Designing an antibody against a Streptomyces DUF6968 protein

This site posed a problem of mixed chemistry. Exposed phenylalanine and methionine side chains lay between a helix bearing both charges and an acidic, glycine-rich loop, so a binder had to cover greasy surface while accommodating the polar groups around it. The target was a DUF6968 domain-containing protein from Streptomyces tubercidicus, and the binder was an antibody Fv.

Target sequence: MAMVYELGEVMAERELEAVTRDGGRTPVVVKLGTPHPDPLGTGEDWCCPHQILGLGDENVLAAFGVDSLQAFLMATRSLKAHLAERSAAASVTLTWLGQPHLGRLNIYPEPE

Starting binder: VH: EVQLVESGGGLVQPGGSLRLSCAASGLTLIDYFMRWVRQAPGKGLEWVSLIYSEDIIYYADSVKGRFIISRHNSKNILYLQMNSLRAEDTAVYFCARSRNNLGLDVWGQGTAVTVSA VL: DIQLTQSPSFLSASVGDRVTITCRASQGINKGLAWYQQKPGRAPKLLIYAASILESGVPSRFSGSGSGTVFTLTISSLQPEDFATYYCQQLRIRSGTFGQGTKLEIK

Folding the sequences together gives this model.
């Protein structure tokens, strides 16, 4: 049976633009759902659903943690990783507020 | 198609080191709890290590302090650094994934490690 | 650490038989148990997760039951391709401990 997470109540979102090599611009929206206990797990983990609209597959993603804060922080890292992967695959540059960066989507330290 | 492919196994002397790699395709590693599981010749399955994040990394007691699990998210590669190897570490090493600790639904084919003088 | 003990360790059966393999946990794990099938020279294959949920593509003759400390894997009518070694694994806590395995042989 496939596991399906629901986005639920949206806690935060950000609108980006995908810019093609030809200069075309399309909106990309990232959404963070409110962290909650993982309804599909057998442990005591929390999950933080999140979603990317307008770039790649629009299925709801989930990140996990031992509490709601850790799940949230992992969701921001997941969004950054998926945006990087999807923008490369689509040969687009993601911009925020006209700049070729995503803002501070991930405050969790990333190993090199 | 979702695939995990291990590499880096081989013959090594006791006290030596070896780094295993697990290349993932058709999936994004950050979505999954990634594990190493080993199987000594003619024996059962033994869990080795788990990584989900920098704060969620676990080891079996038999390897704690000697093995280091890690991953490179942009390369989509999982690693196992094995130090101070012992004869009892001889096994086929599998990498495997699960989404939220429900079960290991994708496995690699394994890479063989032999530790002998 | 949570230890899992499978019984029996070896099982000989005929095609068409109903077989049951038991996995006992040293402490309660709710429904945090998975079952695997492994054939020689191959990676394990997930059969059952969360004690009783059948993995996609696994034949319906396989079923799992149990909660807490005692779990069973049942094959309702044994087929030739079912001769393999079966493992349980706890996934209630991070360690992911396996049972010692049950080798199922053709009689």
């Amino acid at each position: 049976m496939a596991m399906v997470y629901e986005l639920g109540e949206v806690m935060a979102e950000r609108e980006l633009e995908a810019v093609t090599r030809d200069g075309g611009r399309t909106p990309v929206v990232v959404k963070l759902g409110t962290p909650h206990p993982d309804p599909l797990g057998t442990g005591e983990d929390w999950c933080c659903p999140h979603q990317i609209l307008g770039l790649g597959d629009e299925n709801v993603l989930a990140a996990f943690g031992v509490d709601s804060l850790q799940a949230f922080l992992m969701a921001t890292r997941s969004l950054k990783a998926h945006l990087a992967e999807r923008s490369a695959a689509a040969s687009v540059t993601l911009t925020w507020l006209g700049q070729p960066h995503l803002g501070r989507l991930n405050i969790y330290p990333e190993p090199e | 198609e979702v695939q995990l492919v291990e590499s880096g196994g081989g013959l090594v002397q006791p006290g030596g080191s070896l780094r295993l790699s697990c290349a993932a395709s058709g999936l994004t590693l950050i979505d999954y709890f990634m594990r190493w599981v080993r199987q000594a010749p003619g024996k059962g399955l033994e869990w080795v290590s788990l990584i989900y994040s920098e704060d969620i990394i676990y080891y079996a007691d038999s390897v704690k302090g000697r093995f280091i699990i890690s991953r490179h998210n942009s390369k989509n590669i999982l690693y196992l650094q094995m130090n101070s190897l012992r004869a009892e570490d001889t096994a086929v090493y599998f990498c495997a994934r699960s989404r939220n600790n429900l079960g290991l639904d994708v496995w690699g084919q394994g890479t063989a490690v032999t530790v002998s003088a | 650490d949570i230890q899992l003990t499978q019984s029996p360790s070896f099982l000989s059966a005929s095609v068409g038989d109903r077989v049951t393999i038991t996995c006992r946990a040293s402490q309660g794990i709710n429904k945090g148990l998975a079952w695997y099938q492994q054939k020689p020279g191959r990676a394990p294959k997930l059969l059952i997760y969360a004690a009783s949920i059948l993995e996609s593509g696994v034949p319906s003759r396989f079923s799992g039951s149990g909660s807490g400390t005692v779990f069973t894997l049942t094959i309702s009518s044994l087929q030739p391709e079912d001769f393999a070694t079966y493992y349980c694994q706890q996934l209630r806590i991070r360690s992911g401990t396996f049972g010692q395995g049950t080798k199922l042989e053709i009689k």

Every complex was a computer model, and every binding outcome a prediction drawn from it. Below, H: and L: mark the heavy and light chains, each numbered sequentially, and unprefixed residues belong to the target. Each round mutated the incumbent, the best design so far, and was judged against it.

Round 1. H:F33L with H:N101P was predicted to diminish binding. H:Phe33 in CDR-H1 had rested against Phe64 on a target strand, while H:Asn101 in CDR-H3 had grazed Thr42 and Asp45. The mutant could not be placed with confidence, so its contacts offered no explanation. The starting design remained the incumbent.

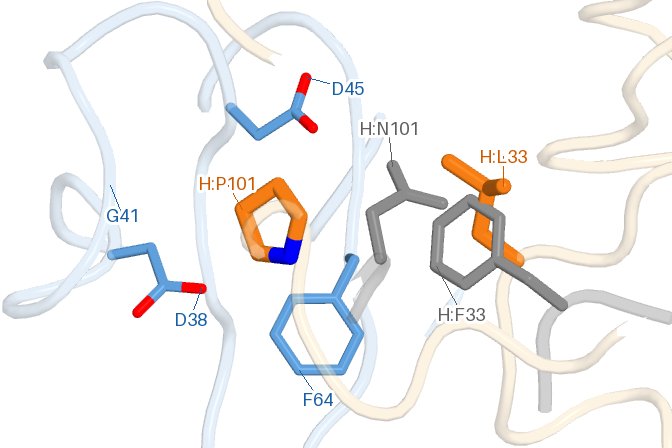
H:N101P and H:F33L near Asp38, Gly41, Asp45 and Phe64, with old side chains gray, new ones orange and target residues blue. These views use one predicted model apiece and draw its polar contacts as dashes; a bond that most other predictions lack is treated as absent in the text.

Round 2. The pair H:D31L and L:L91G was predicted to boost binding greatly, and both were carried forward. H:Asp31 had hydrogen-bonded to His82, whereas leucine lay along the helix against Ser78, Ala81 and His82. A nonpolar side chain plausibly covered this patch without the cost of stripping water from a carboxylate. Position L:91 in CDR-L3 hardly touched the target either way, but the pose shifted, and glycine may have helped by making room.

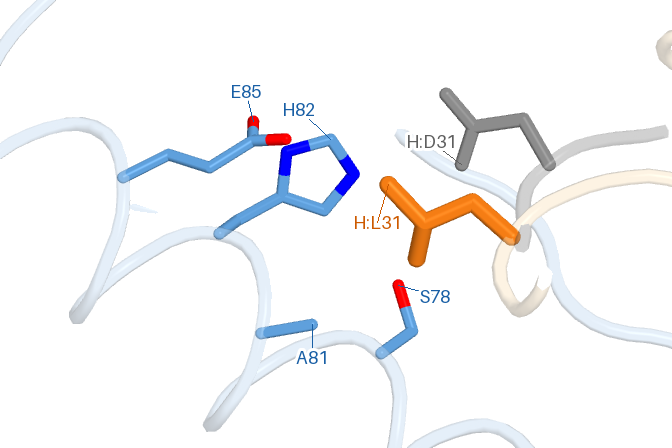
H:D31L beside Ser78, Ala81, His82 and Glu85.

Round 3. Combining the reversion H:L31D with H:D55F left predicted binding about the same, and neither was kept. Aspartate gave up nearly all the helix contact. In CDR-H2, H:Phe55 traded a hydrogen bond to Tyr108 for packing against both Tyr108 and Pro109. Either this offset the loss of leucine, or L:Gly91 had supplied much of the earlier gain.

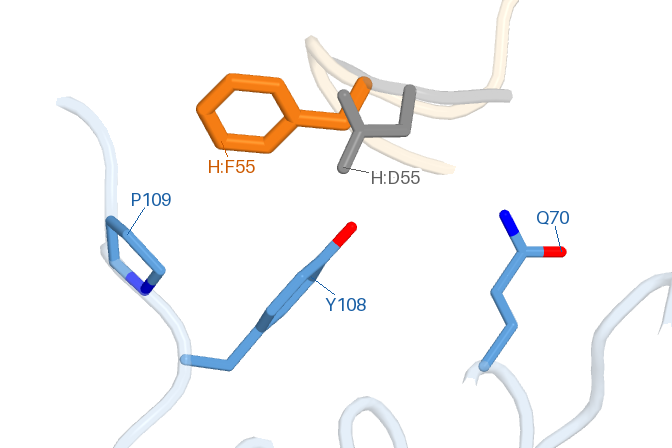
H:D55F with Gln70, Tyr108 and Pro109.

Round 4. H:E54D and H:D55P together were predicted to destabilize the complex and were discarded. H:Glu54 had formed a salt bridge with Arg77, which aspartate, one methylene shorter, did not reproduce, although its backbone bonded to Tyr108. H:Pro55 still touched Tyr108 but lost the hydrogen bond made by H:Asp55. Either lost interaction, or a stiffer loop, could have been responsible.

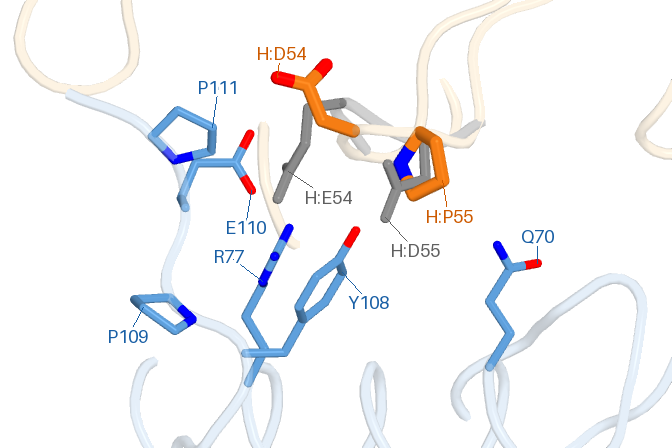
H:E54D and H:D55P near Arg77 and the stretch from Tyr108 to Pro111.

Round 5. With H:T28R and L:N30S, the predicted stability of the complex hardly changed, and the incumbent stayed. H:Thr28 in CDR-H1 had hydrogen-bonded to Glu85; arginine only leaned against it, forming no salt bridge despite the opposite charges. In CDR-L1, serine touched Thr42 just as asparagine had.

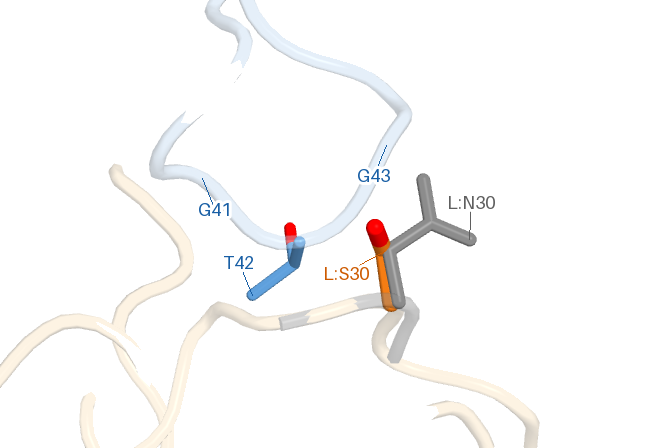
L:N30S beside Gly41, Thr42 and Gly43.

Round 6. L:I29L plus L:N30L was predicted neither to boost nor to diminish binding appreciably, so both were dropped. Both CDR-L1 positions kept their contact with Thr42. L:Leu30 also reached Gly43, and L:Lys31 gained a backbone-to-backbone hydrogen bond with Gly41. This small, polar loop probably offered leucine little greasy surface to bury.

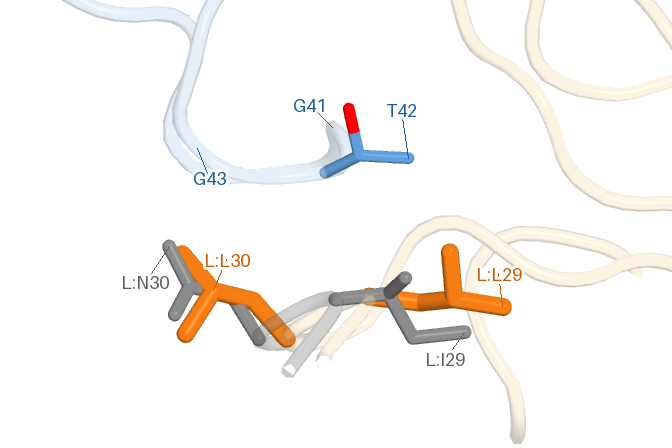
L:N30L and L:I29L facing Gly41, Thr42 and Gly43.

Round 7. H:Y52L and L:A50Y were predicted to destabilize the complex severely and were rejected. H:Tyr52 in CDR-H2 had done two jobs, hydrogen-bonding to the Phe64 backbone and packing against Phe64 and Met74. Leucine did neither and merely brushed Val66. In CDR-L2, L:Tyr50 touched Leu40 as alanine had, making the heavy-chain mutation the likelier cause.

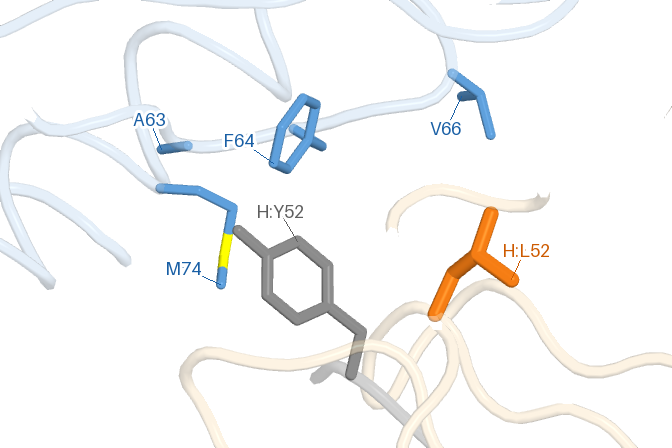
H:Y52L among Ala63, Phe64, Val66 and Met74.

Round 8. Introducing H:F33Y and L:I93S made little difference to predicted binding, and the incumbent was retained. Tyrosine preserved the ring contact with Phe64. In CDR-L3, L:Ile93 had bonded through its backbone to Asp45 and packed against Asp45, Gly65 and Val66, whereas serine held no lasting contact. The pose shifted, and new hydrogen bonds from H:Asn100 to Asp38 and from L:Asn30 to the Thr42 backbone may have compensated.

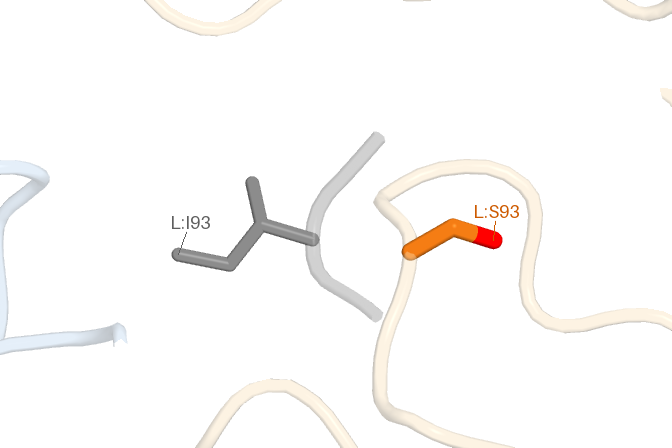
L:I93S, with the old binder laid onto the new pose and no target residue close enough to draw.

Round 9. H:E54K, paired with L:G32S, was predicted to diminish binding, and neither was adopted. The charge reversal removed the Arg77 salt bridge and left lysine against Tyr108. In CDR-L1, L:Gly32 had shared a backbone hydrogen bond with Gly41; serine bonded to the Leu40 backbone instead and pressed on Gly41 and Thr42, while neighboring contacts rearranged. The salt bridge had now vanished in two unfavorable rounds, which suggested, without proving, that it mattered.

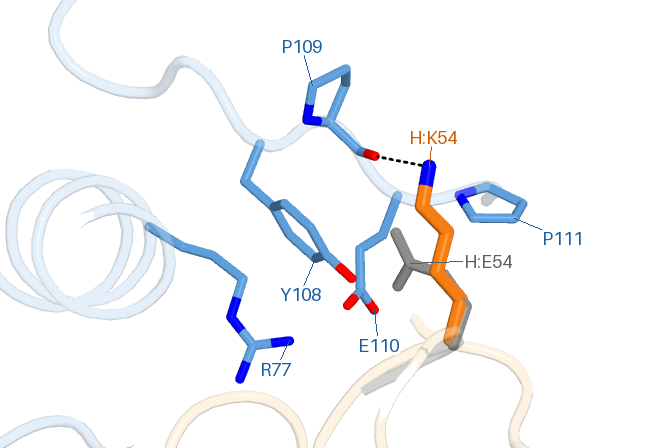
H:E54K near Arg77, Tyr108, Glu110 and Pro111.

Round 10. For H:I30Y with H:F33L, the complex was predicted to be about as stable as before, so the incumbent stood. H:Tyr30 took over isoleucine's packing against Arg77 and Glu110. H:Leu33 lost its hold on Phe64, but L:Ile93 picked up contact with that ring. The aromatic at H:33 thus appeared dispensable here, casting some suspicion on the proline in round 1, though the backgrounds differed.

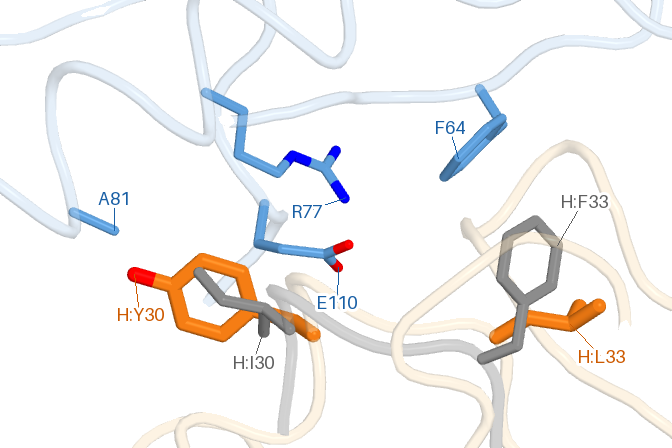
H:I30Y and H:F33L with Phe64, Arg77, Ala81 and Glu110.

Round 11. H:Y52S alongside L:G28N was predicted to diminish binding sharply, and the pair was set aside. Serine found a hydrogen bond to Gln70 but lost all of tyrosine's interactions with Phe64 and Met74. Position L:28 only skimmed Thr42 before and after. A hydroxyl apparently could not substitute for the ring that had positioned it and covered the hydrophobic patch.

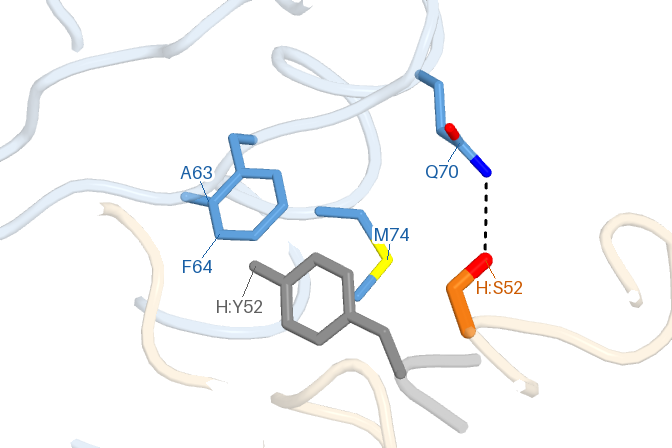
H:Y52S among Ala63, Phe64, Gln70 and Met74.

Round 12. Together, H:Y52I and L:K31H were predicted to destabilize the complex and were not kept. Isoleucine settled against Val66 in a shifted pose, leaving Phe64 and Met74, and histidine lost lysine's faint contact with Leu40 and Gly41. The penalty was milder than with leucine or serine, perhaps because of the Val66 packing. Each replacement of H:Tyr52 had come with another mutation, but their shared loss of contacts strongly implicated the tyrosine.

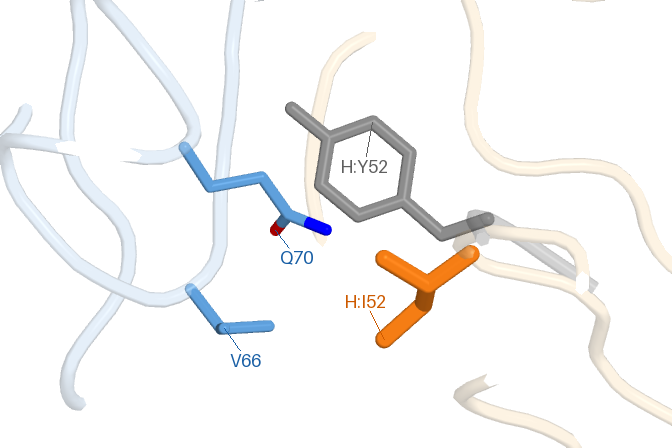
H:Y52I near Val66 and Gln70, with the old binder laid onto the new pose.

Round 13. The adjacent mutations H:N100G and H:N101I were predicted to stabilize the complex and gave a new incumbent. H:Asn100 had packed against Phe64, with H:Asn101 only skirting Asp38 and Asp45. Afterwards glycine barely met the target, while isoleucine packed against Phe64 and both aspartates. Glycine may have let CDR-H3 present this larger nonpolar surface, though the two contributions were not separated.

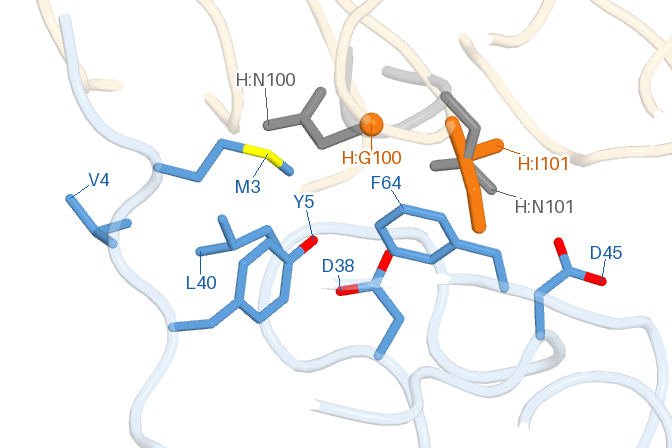
H:N101I and H:N100G near Met3, Asp38, Asp45 and Phe64.

Round 14. H:I101P with L:I53L was predicted to leave binding essentially unchanged, and the incumbent held. Proline kept the Phe64 contact but lost both aspartates, while L:Leu53 in CDR-L2 packed against Leu40, which isoleucine had scarcely reached. Covering Phe64 may therefore have been the more useful job of H:101. Proline was tolerated in this glycine-containing loop, so round 1 implied no general rule against it.

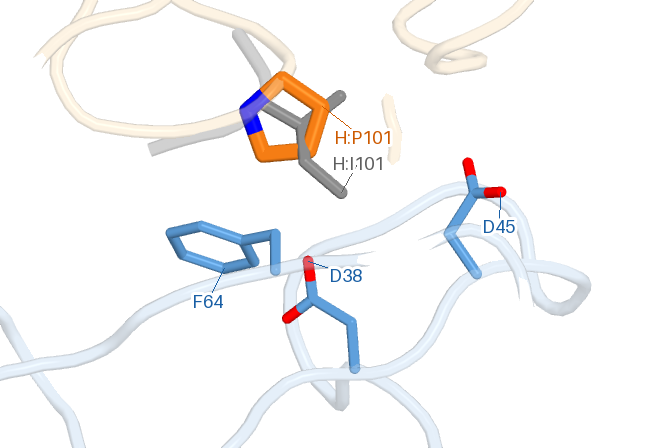
H:I101P beside Asp38, Asp45 and Phe64.

Round 15. H:I30P and L:R92K were predicted to diminish binding and were abandoned. H:Ile30 had made a backbone hydrogen bond to Arg77 and packed against Glu110; proline lost both, perhaps by constraining CDR-H1. In CDR-L3, lysine preserved the salt bridge from L:92 to Glu44 but not arginine's packing on Thr42. The bridges from L:Arg94 to Glu44 and from H:Arg71 to Glu110 also disappeared, so either mutation could have been at fault.

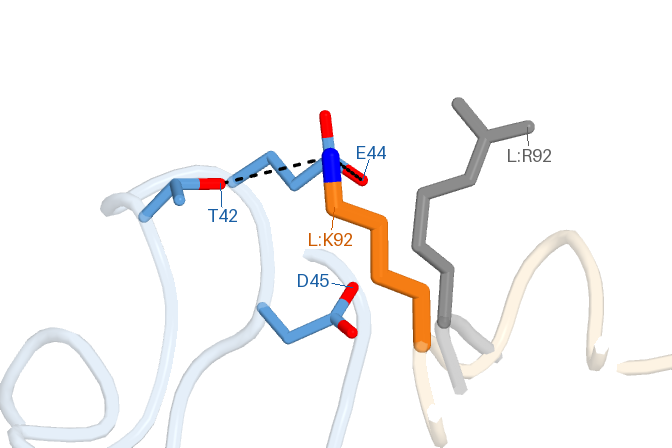
L:R92K beside Thr42, Glu44 and Asp45.

Round 16. The combination of H:T28N and L:N30R was predicted to boost binding, and both were retained. H:Asn28 kept the hydrogen bond to Glu85 and added packing against it. L:Arg30 gave up a hydrogen bond to the Gly41 backbone but lay across Thr42 and Gly43. Leucine had made similar contacts without benefit in round 6, so arginine's charge may have suited this acidic loop, although it formed no salt bridge. The gain could equally have come from H:Asn28.

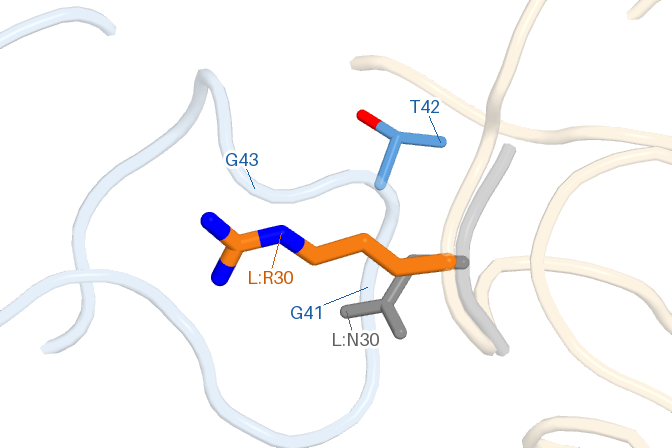
L:N30R beside Gly41, Thr42 and Gly43.

The best design overall came from round 16 and carried H:T28N, H:D31L, H:N100G, H:N101I, L:N30R and L:L91G. Its interface was modelled with confidence, and it was predicted to bind far better than the starting antibody.

Final binder: VH: EVQLVESGGGLVQPGGSLRLSCAASGLNLILYFMRWVRQAPGKGLEWVSLIYSEDIIYYADSVKGRFIISRHNSKNILYLQMNSLRAEDTAVYFCARSRGILGLDVWGQGTAVTVSA VL: DIQLTQSPSFLSASVGDRVTITCRASQGIRKGLAWYQQKPGRAPKLLIYAASILESGVPSRFSGSGSGTVFTLTISSLQPEDFATYYCQQGRIRSGTFGQGTKLEIK

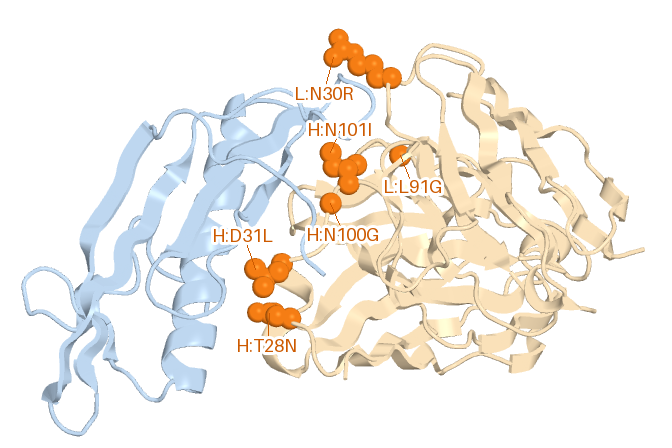
The final complex, with the target pale blue, the binder pale orange and side chains differing from the start shown as orange spheres.

Above all, the predictions favored tyrosine at H:52, covering Phe64 and Met74 while bonding to the strand backbone. They also favored a nonpolar residue at H:101 against Phe64, with glycine preceding it, and leucine at H:31 along the helix, paired with glycine at L:91. Around this core, the preferred design placed asparagine at H:28 for Glu85, arginine at L:30 over the loop, and arginines at L:92 and L:94 for Glu44, with L:Gly32 meeting Gly41 backbone to backbone. Positions H:33 and L:93 appeared more forgiving.

The clearest thing to avoid was an aliphatic or small polar replacement for H:Tyr52. Shortening or reversing the charge of H:Glu54, proline at H:30 or H:55, serine at L:32 and lysine at L:92 also accompanied weaker predicted binding. Those warnings were less certain, since each came from paired mutations and the Glu54 salt bridge was not among the final model's contacts.